# Substitutions in a minibinder for holo-[acyl-carrier-protein] synthase

The target is holo-[acyl-carrier-protein] synthase from Rhodococcus sp. ABRD24, an enzyme that attaches phosphopantetheine to acyl carrier protein. Its site consists mainly of strands, with hydrophobic side chains alongside polar and charged ones.

Target sequence: MMSYMIGIGIDLVEVQGLKKALERTPILGPRLFGPSELDRSVESLAGCFAAKEALAKALGGGDLPWGDVEVIPLASGQPTLHLTGKVAARAHVLGVSKPHLTITHDGGFAAAIVLLEGERRGWR

Starting binder, 93 residues: DDDDDDDDEEFAKSFFRIVDRAIAQLEWLLKFIPFDEETADIEERAQQRLEVLKERLEAIRERDLDRDEHREYLRQLFRLMDRFVRLLQQAFD

The two are predicted to dock like this:
């Protein structure tokens, strides 16, 4: 049950495409992912990246300081978003109280949907 | 040959699993969003777009496609899904 919706984003990442990008550009991994995320499989990293891209779209677009976003699994395996720094500040200004995240992996792809719940009605 | 056919078939199964899951999530979003009188036209347009997506998926399901064709359709369908989500975003702006 949500009182209000602030934003929604969806993204699709091809695992092999991400793998090649990470191999070609050694600084890309640390730029996109935090230390705890970097230990994961490339399939899981694709899910994390899709989640971060979906979050950016849900926040209204534009680049995010990716170090301010971390995808953290709960004990159940459910992925969650942990926001800090400038990303947390932007979410706060928009009135976000709870981000929702879904990630799916299959067939060499990862897809993510982000829904940002808040208590403030939109401008329209 | 047989090995190539098996790879294409496995990719097709993965393609449909990912797209079916994404469409189910979009259907969930439509039920979850509290549309009102000001956003009723957005809800109607979004439902129509979702129906078009489902029709395209069924048309793809009936074709004998190779791996590259499925990969290209996957990208196309997700571009349409992104446009669907952007339409829904207007209900919040």
């Amino acid at each position: 049950m949500m009182s209000y919706m602030i934003g929604i984003g969806i993204d699709l990442v091809e695992v092999q495409g991400l793998k090649k990008a990470l191999e070609r550009t050694p600084i890309l991994g640390p730029r996109l992912f935090g230390p705890s995320e970097l230990d994961r499989s490339v399939e899981s990293l694709a899910g994390c990246f899709a989640a971060k891209e979906a979050l950016a779209k849900a926040l209204g677009g534009g680049d995010l300081p990716w170090g301010d976003v971390e995808v953290i699994p709960l004990a159940s395996g459910q992925p969650t978003l942990h926001l800090t720094g400038k990303v947390a500040a932007r979410a706060h200004v928009l009135g976000v109280s709870k981000p929702h995240l879904t990630i799916t992996h299959d067939g060499g792809f990862a897809a993510a949907i982000v829904l940002l719940e808040g208590e403030r009605r939109g401008w329209r | 040959d047989d090995d190539d056919d098996d790879d294409d078939e496995e990719f097709a199964k993965s393609f449909f699993r990912i797209v079916d899951r994404a469409i189910a999530q979009l259907e969930w979003l439509l039920k979850f969003i509290p549309f009102d009188e000001e956003t009723a036209d957005i809800e109607e347009r979004a439902q129509q777009r979702l129906e078009v997506l489902k029709e395209r998926l069924e048309a793809i399901r009936e074709r004998d496609l190779d791996r590259d064709e499925h990969r290209e359709y996957l990208r196309q369908l997700f571009r349409l899904m992104d446009r669907f989500v952007r339409l829904l975003q207007q209900a919040f702006d």

All structures here are computed, and every verdict on binding comes from a prediction rather than a measurement. Each step alters the working design, the best so far, and is compared with it. Residues belong to the binder unless assigned to the target.

## S14N

What happens when asparagine replaces serine in helix 1?

S14N is predicted to be neutral and is not kept. S14 hydrogen-bonds to target D106, whereas the longer N14 rests against target D106 and G107, apparently an even trade.

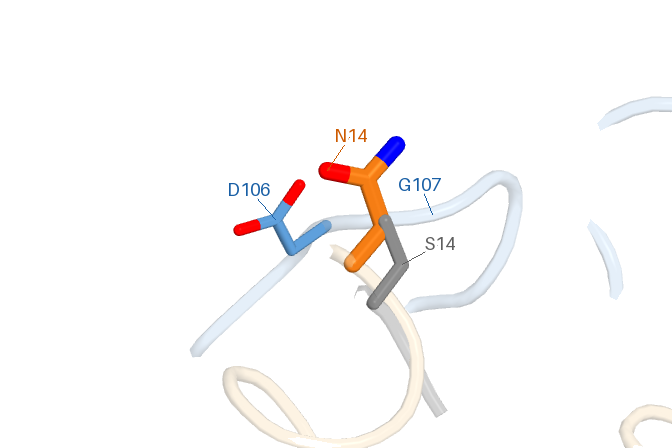
S14N beside target D106 and G107, with the old side chain gray, the new one orange and target residues blue. Each close-up shows one of several predicted models, with close polar atoms joined by dashes; a bond that most other predictions lack is treated as absent in the text.

## F32Y + L74I + M81L + L88M

How do these conservative substitutions in helices 1 and 3 fare together?

They come out behind in the prediction and are dropped. Beforehand, F32 touches target M5, L74 meets target L12 and F109, and M81 meets target I10, while L88 has no stable partner. The variant cannot be placed reliably, so contacts cannot identify the cause.

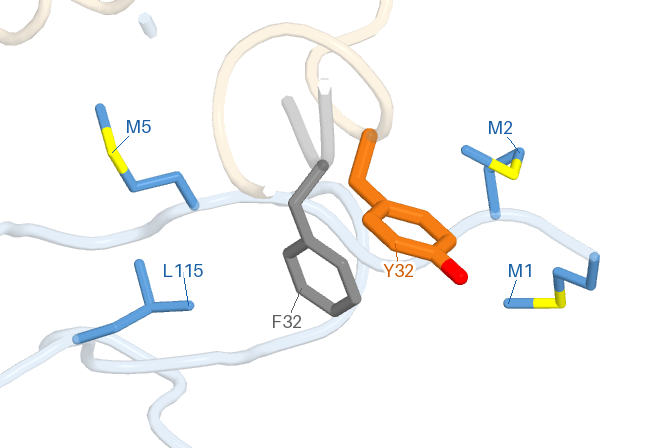
F32Y near target M1, M2, M5 and L115.

## I33V

Does shortening this loop residue matter?

The prediction is essentially unchanged, and I33 stays. Valine still reaches target M5, which suggests that isoleucine's extra carbon adds little.

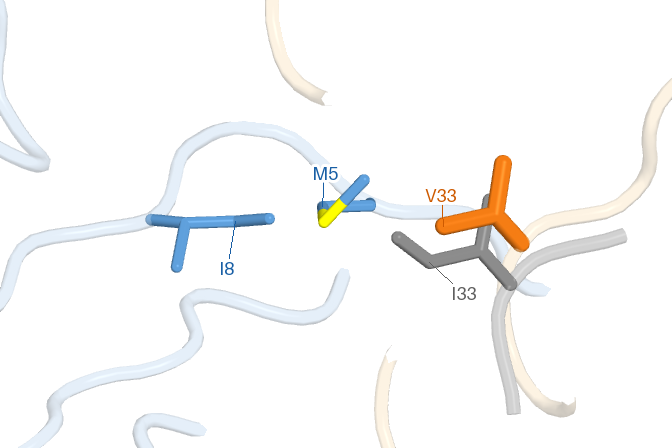
I33V near target M5 and I8.

## M81I

Can isoleucine stand in for methionine in helix 3?

The variant is less likely to bind, by the model, and is discarded. M81 lies against target I10, but no dependable arrangement emerges with I81. A shorter side chain branched near the backbone may fit less well than flexible methionine.

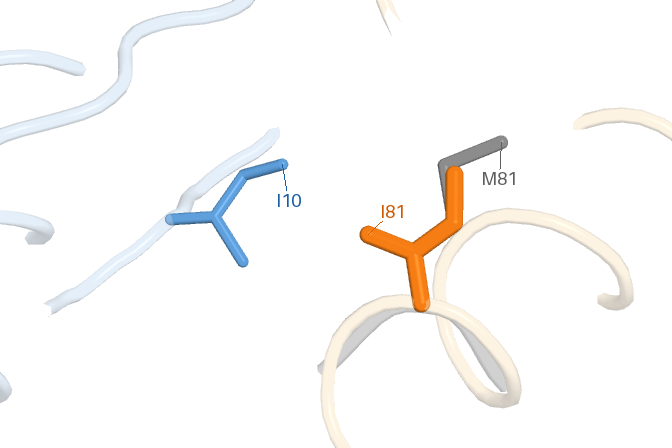
M81I beside target I10.

## I18L + R71A + F78W + D82S

What comes of changing one residue in helix 1 and three in helix 3?

The combination is predicted to be neutral and is set aside. Position 18 moves from target D106 and F109 to target T104 and A111. A71 touches target F109 but loses the salt bridge to target E14, and S82 only grazes target I10, losing the bridge to target K57. W78 retains target I10, L12 and A111 and adds target D11. Gains and losses may cancel.

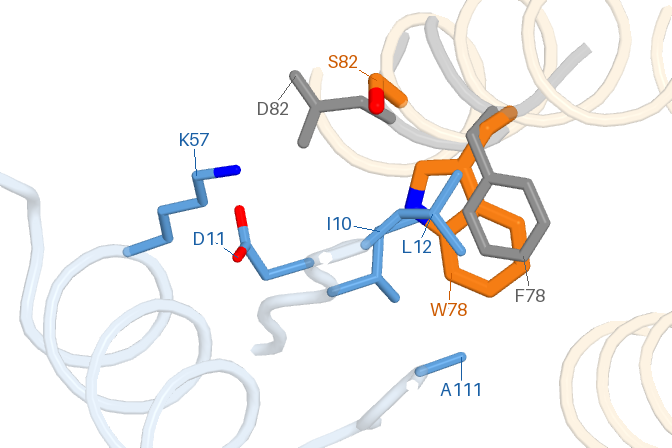
F78W + D82S among target I10, D11, L12, K57 and A111.

## L29K + F32I + F78V + D93E

How does the design respond to substitutions spanning helix 1, helix 3 and the chain's end?

This set is predicted to be deleterious and is not kept. Originally L29 meets target I8, F32 meets target M5, and F78 covers target I10, L12 and A111, while D93 makes no lasting contact. The variant's placement is uncertain. A charge beside target I8 or the missing ring at 78 could be costly, but neither is tested alone.

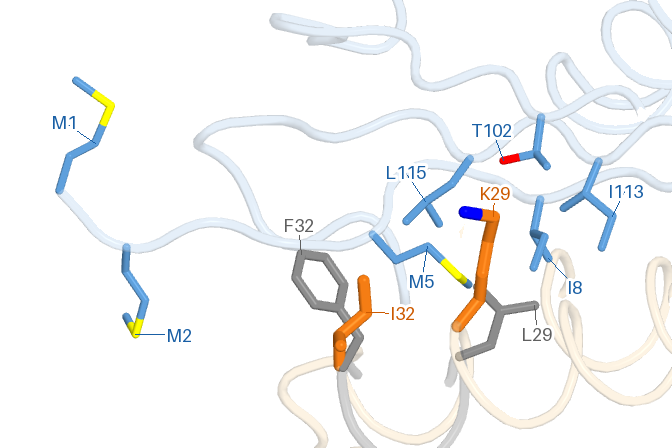
L29K + F32I near target M5, I8, I113 and L115.

## R21K + I33V + R75Y + Q89R

What if the loop valine accompanies substitutions in helices 1 and 3?

The result is about level in the prediction, so the starting sequence remains the working design. K21 hydrogen-bonds to target T104, which R21 leans on, and V33 keeps target M5. Y75 exchanges a salt bridge with target E14 for contact with target L12 and F109. Where Q89 only brushes the surface, R89 hydrogen-bonds to the backbone of target I8 and K57. Their separate effects are unresolved here.

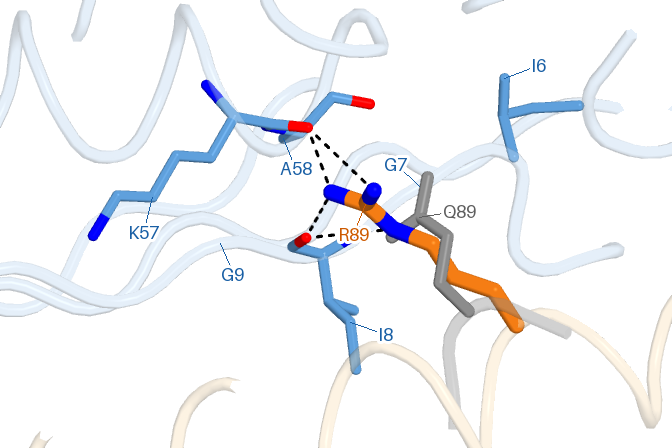
Q89R near target I6, G7, I8, G9, K57 and A58.

## I18L

What does leucine at this helix 1 position do alone?

I18L comes out ahead in the prediction and enters the working design. The side chain keeps touching target D106 but shifts from target F109 to T104. Leucine branches farther from the backbone, which may suit both this surface and the helix. Its earlier companions may have masked the benefit.

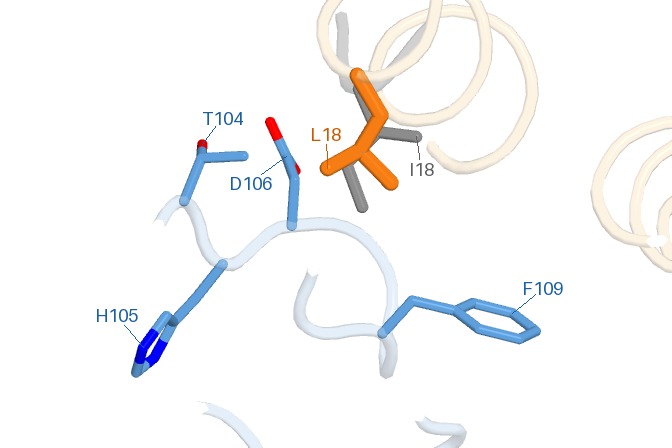
I18L beside target T104, H105, D106 and F109.

## R75Y

And what of tyrosine by itself in helix 3?

By the model, this variant is far more likely to bind, and R75Y is carried forward. Arginine's salt bridge to target E14 gives way to a ring lying against target L12 and F109. Covering these hydrophobic residues is plausibly worth more than an ion pair competing with water. The same substitution shows no net gain in its earlier combination, so context matters.

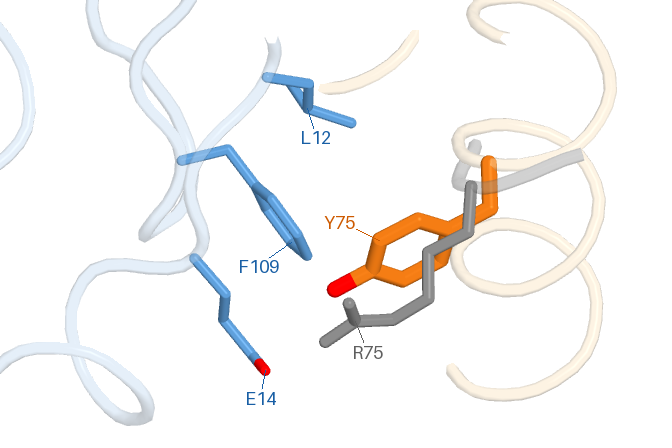
R75Y beside target L12, E14 and F109.

## D7E

Does a longer acidic side chain early in helix 1 make a difference?

D7E is predicted to be neutral and is left out. Neither residue holds a contact with the target, and the charge is the same.

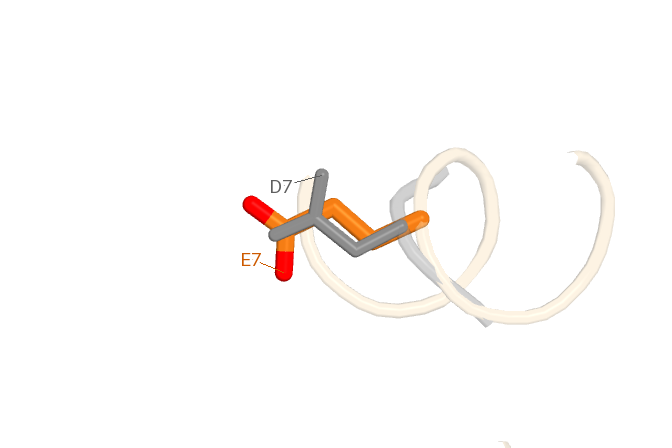
D7E, with no target residue near enough to show.

## R21L

How does leucine compare with arginine in helix 1?

It comes out behind in the prediction, so R21 stays. Both touch target T104, but in the working design R21 also forms a salt bridge with target D106. Leucine cannot, which probably explains the loss and fits the tolerance of lysine in an earlier combination.

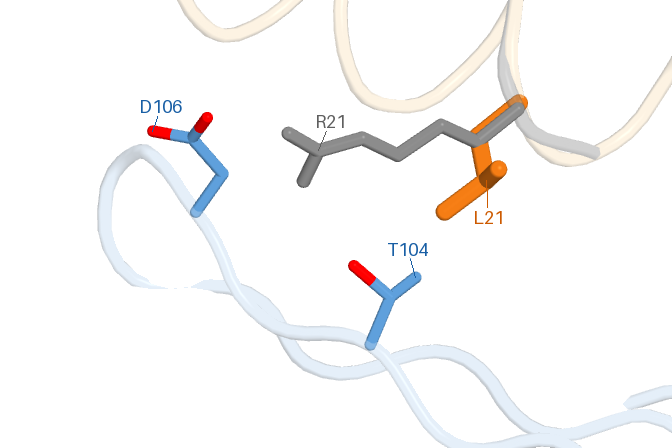
R21L beside target T104 and D106.

## F92N

What follows from swapping a ring for an amide late in helix 3?

The predicted effect is neutral, and F92 is retained. N92 preserves contact with target M5 and adds hydrogen bonding to the backbone of target M5 and I6, perhaps offsetting the lost hydrophobic surface.

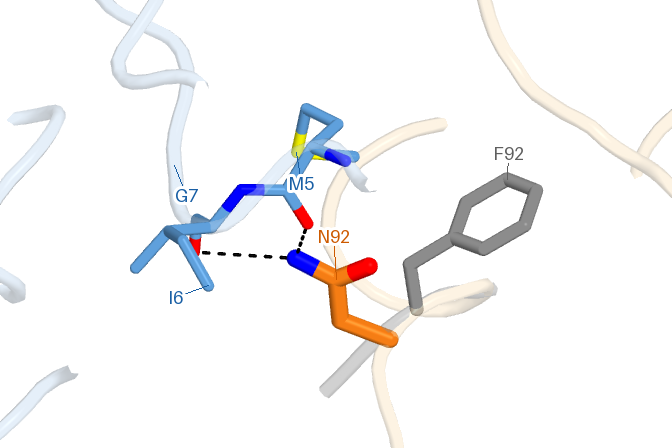
F92N beside target M5, I6 and G7.

## Q89F

What about the opposite kind of swap, one turn earlier?

Q89F is predicted to be strongly deleterious and is rejected. In the working design, Q89 hydrogen-bonds to the backbone of target I6 and I8 and touches target G7. F89 keeps only the last contact. Its ring probably leaves polar backbone groups covered without a partner.

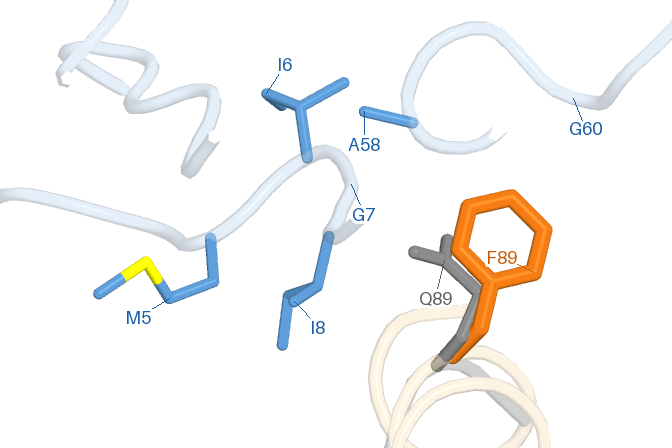
Q89F near target I6, G7, I8 and A58.

## L18D

What does aspartate do at this helix 1 position?

It makes the design far less likely to bind, by the model, and L18 stays. Leucine sits against target T104, while the variant has no trustworthy placement. Partly burying a negative charge near target D106 is a plausible cause, as is aspartate's low helix propensity.

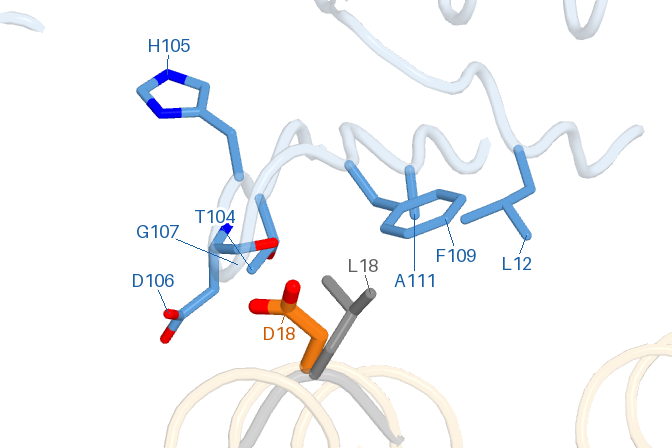
L18D laid onto the earlier design's pose, near target T104, D106 and F109.

## L29I + F32L + D36N + R71K

How do these modest substitutions in helix 1, a loop and helix 3 add up?

Together they are predicted to be beneficial, and all join the working design. I29 keeps target I8 and trades target L115 for M5. Position 32 leaves target L115 and E117 for target M2, and W28 also loses target L115. Position 36 still has no regular partner, while K71 preserves the bridge to target E14 and contact with target F109. Repacking toward the target's N-terminus may help, but no single substitution can be credited.

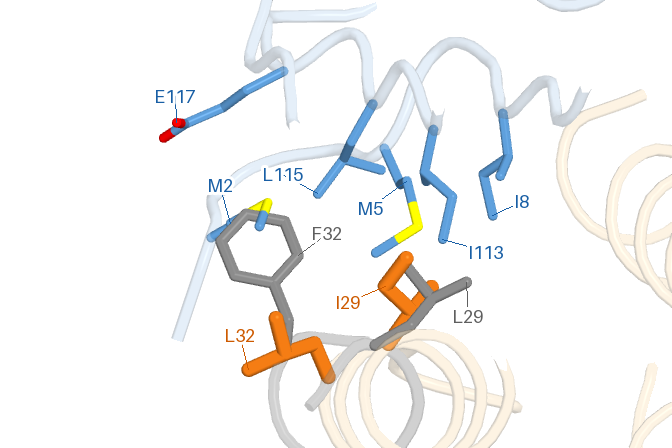
L29I + F32L among target M2, M5, I8, L115 and E117.

## Q89R

How does arginine fare here in helix 3 without accompanying substitutions?

It roughly ties in the prediction, so Q89 remains. Both hydrogen-bond to the backbone of target I8. Arginine adds packing against target I8 and K57, and L26 gains target I113, without evident benefit. The backbone bond may be what counts.

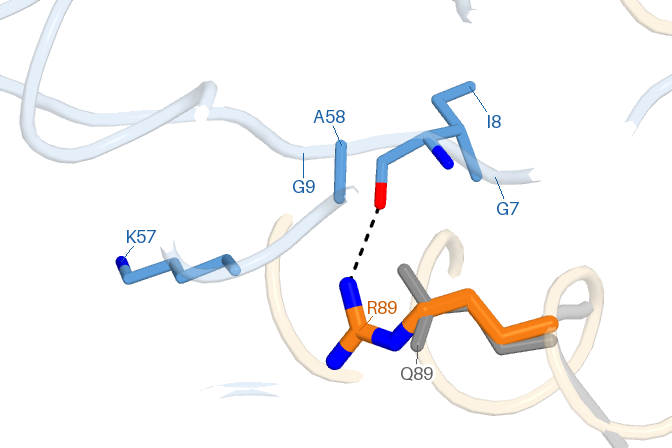
Q89R beside target G7, I8, G9, K57 and A58.

## What does this target want from a binder?

The best design carries I18L + L29I + F32L + D36N + R71K + R75Y. It comes out far ahead of the start in the prediction, with a confidently modelled interface.

Final sequence: DDDDDDDDEEFAKSFFRLVDRAIAQLEWILKLIPFNEETADIEERAQQRLEVLKERLEAIRERDLDRDEHKEYLYQLFRLMDRFVRLLQQAFD

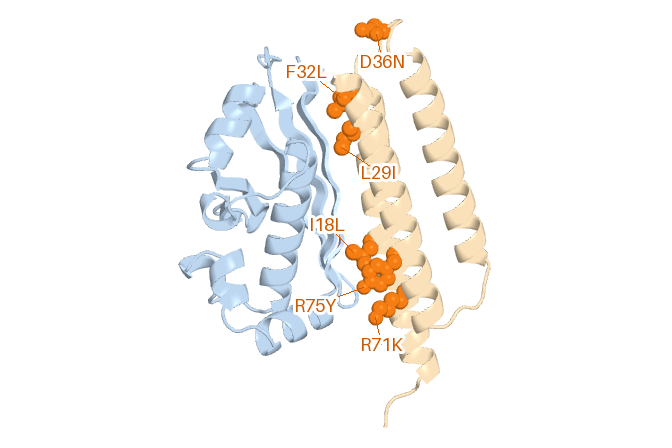
The final complex, with the target pale blue, the binder pale orange and side chains that differ from the start as orange spheres.

The predictions favor hydrophobic cover of the target's strands by helices 1 and 3. The clearest preferences are tyrosine at 75, against target L12 and F109 and hydrogen-bonded to target E14 in the final model, and leucine at 18, against target T104. L74, F78, M81 and V85 extend the cover across target L12, I10 and I8, while I29 and L32, supported only as part of a group, meet the target's N-terminal stretch.

Among polar contacts, the predictions favor a positive side chain at 21 near target D106 and a hydrogen-bonding one at 89 facing the backbone of target I8. Positions 7, 14, 33 and 92 tolerate the substitutions tried. The choices to avoid, by the model, are isoleucine at 81, leucine at 21 and, above all, aspartate at 18 and phenylalanine at 89.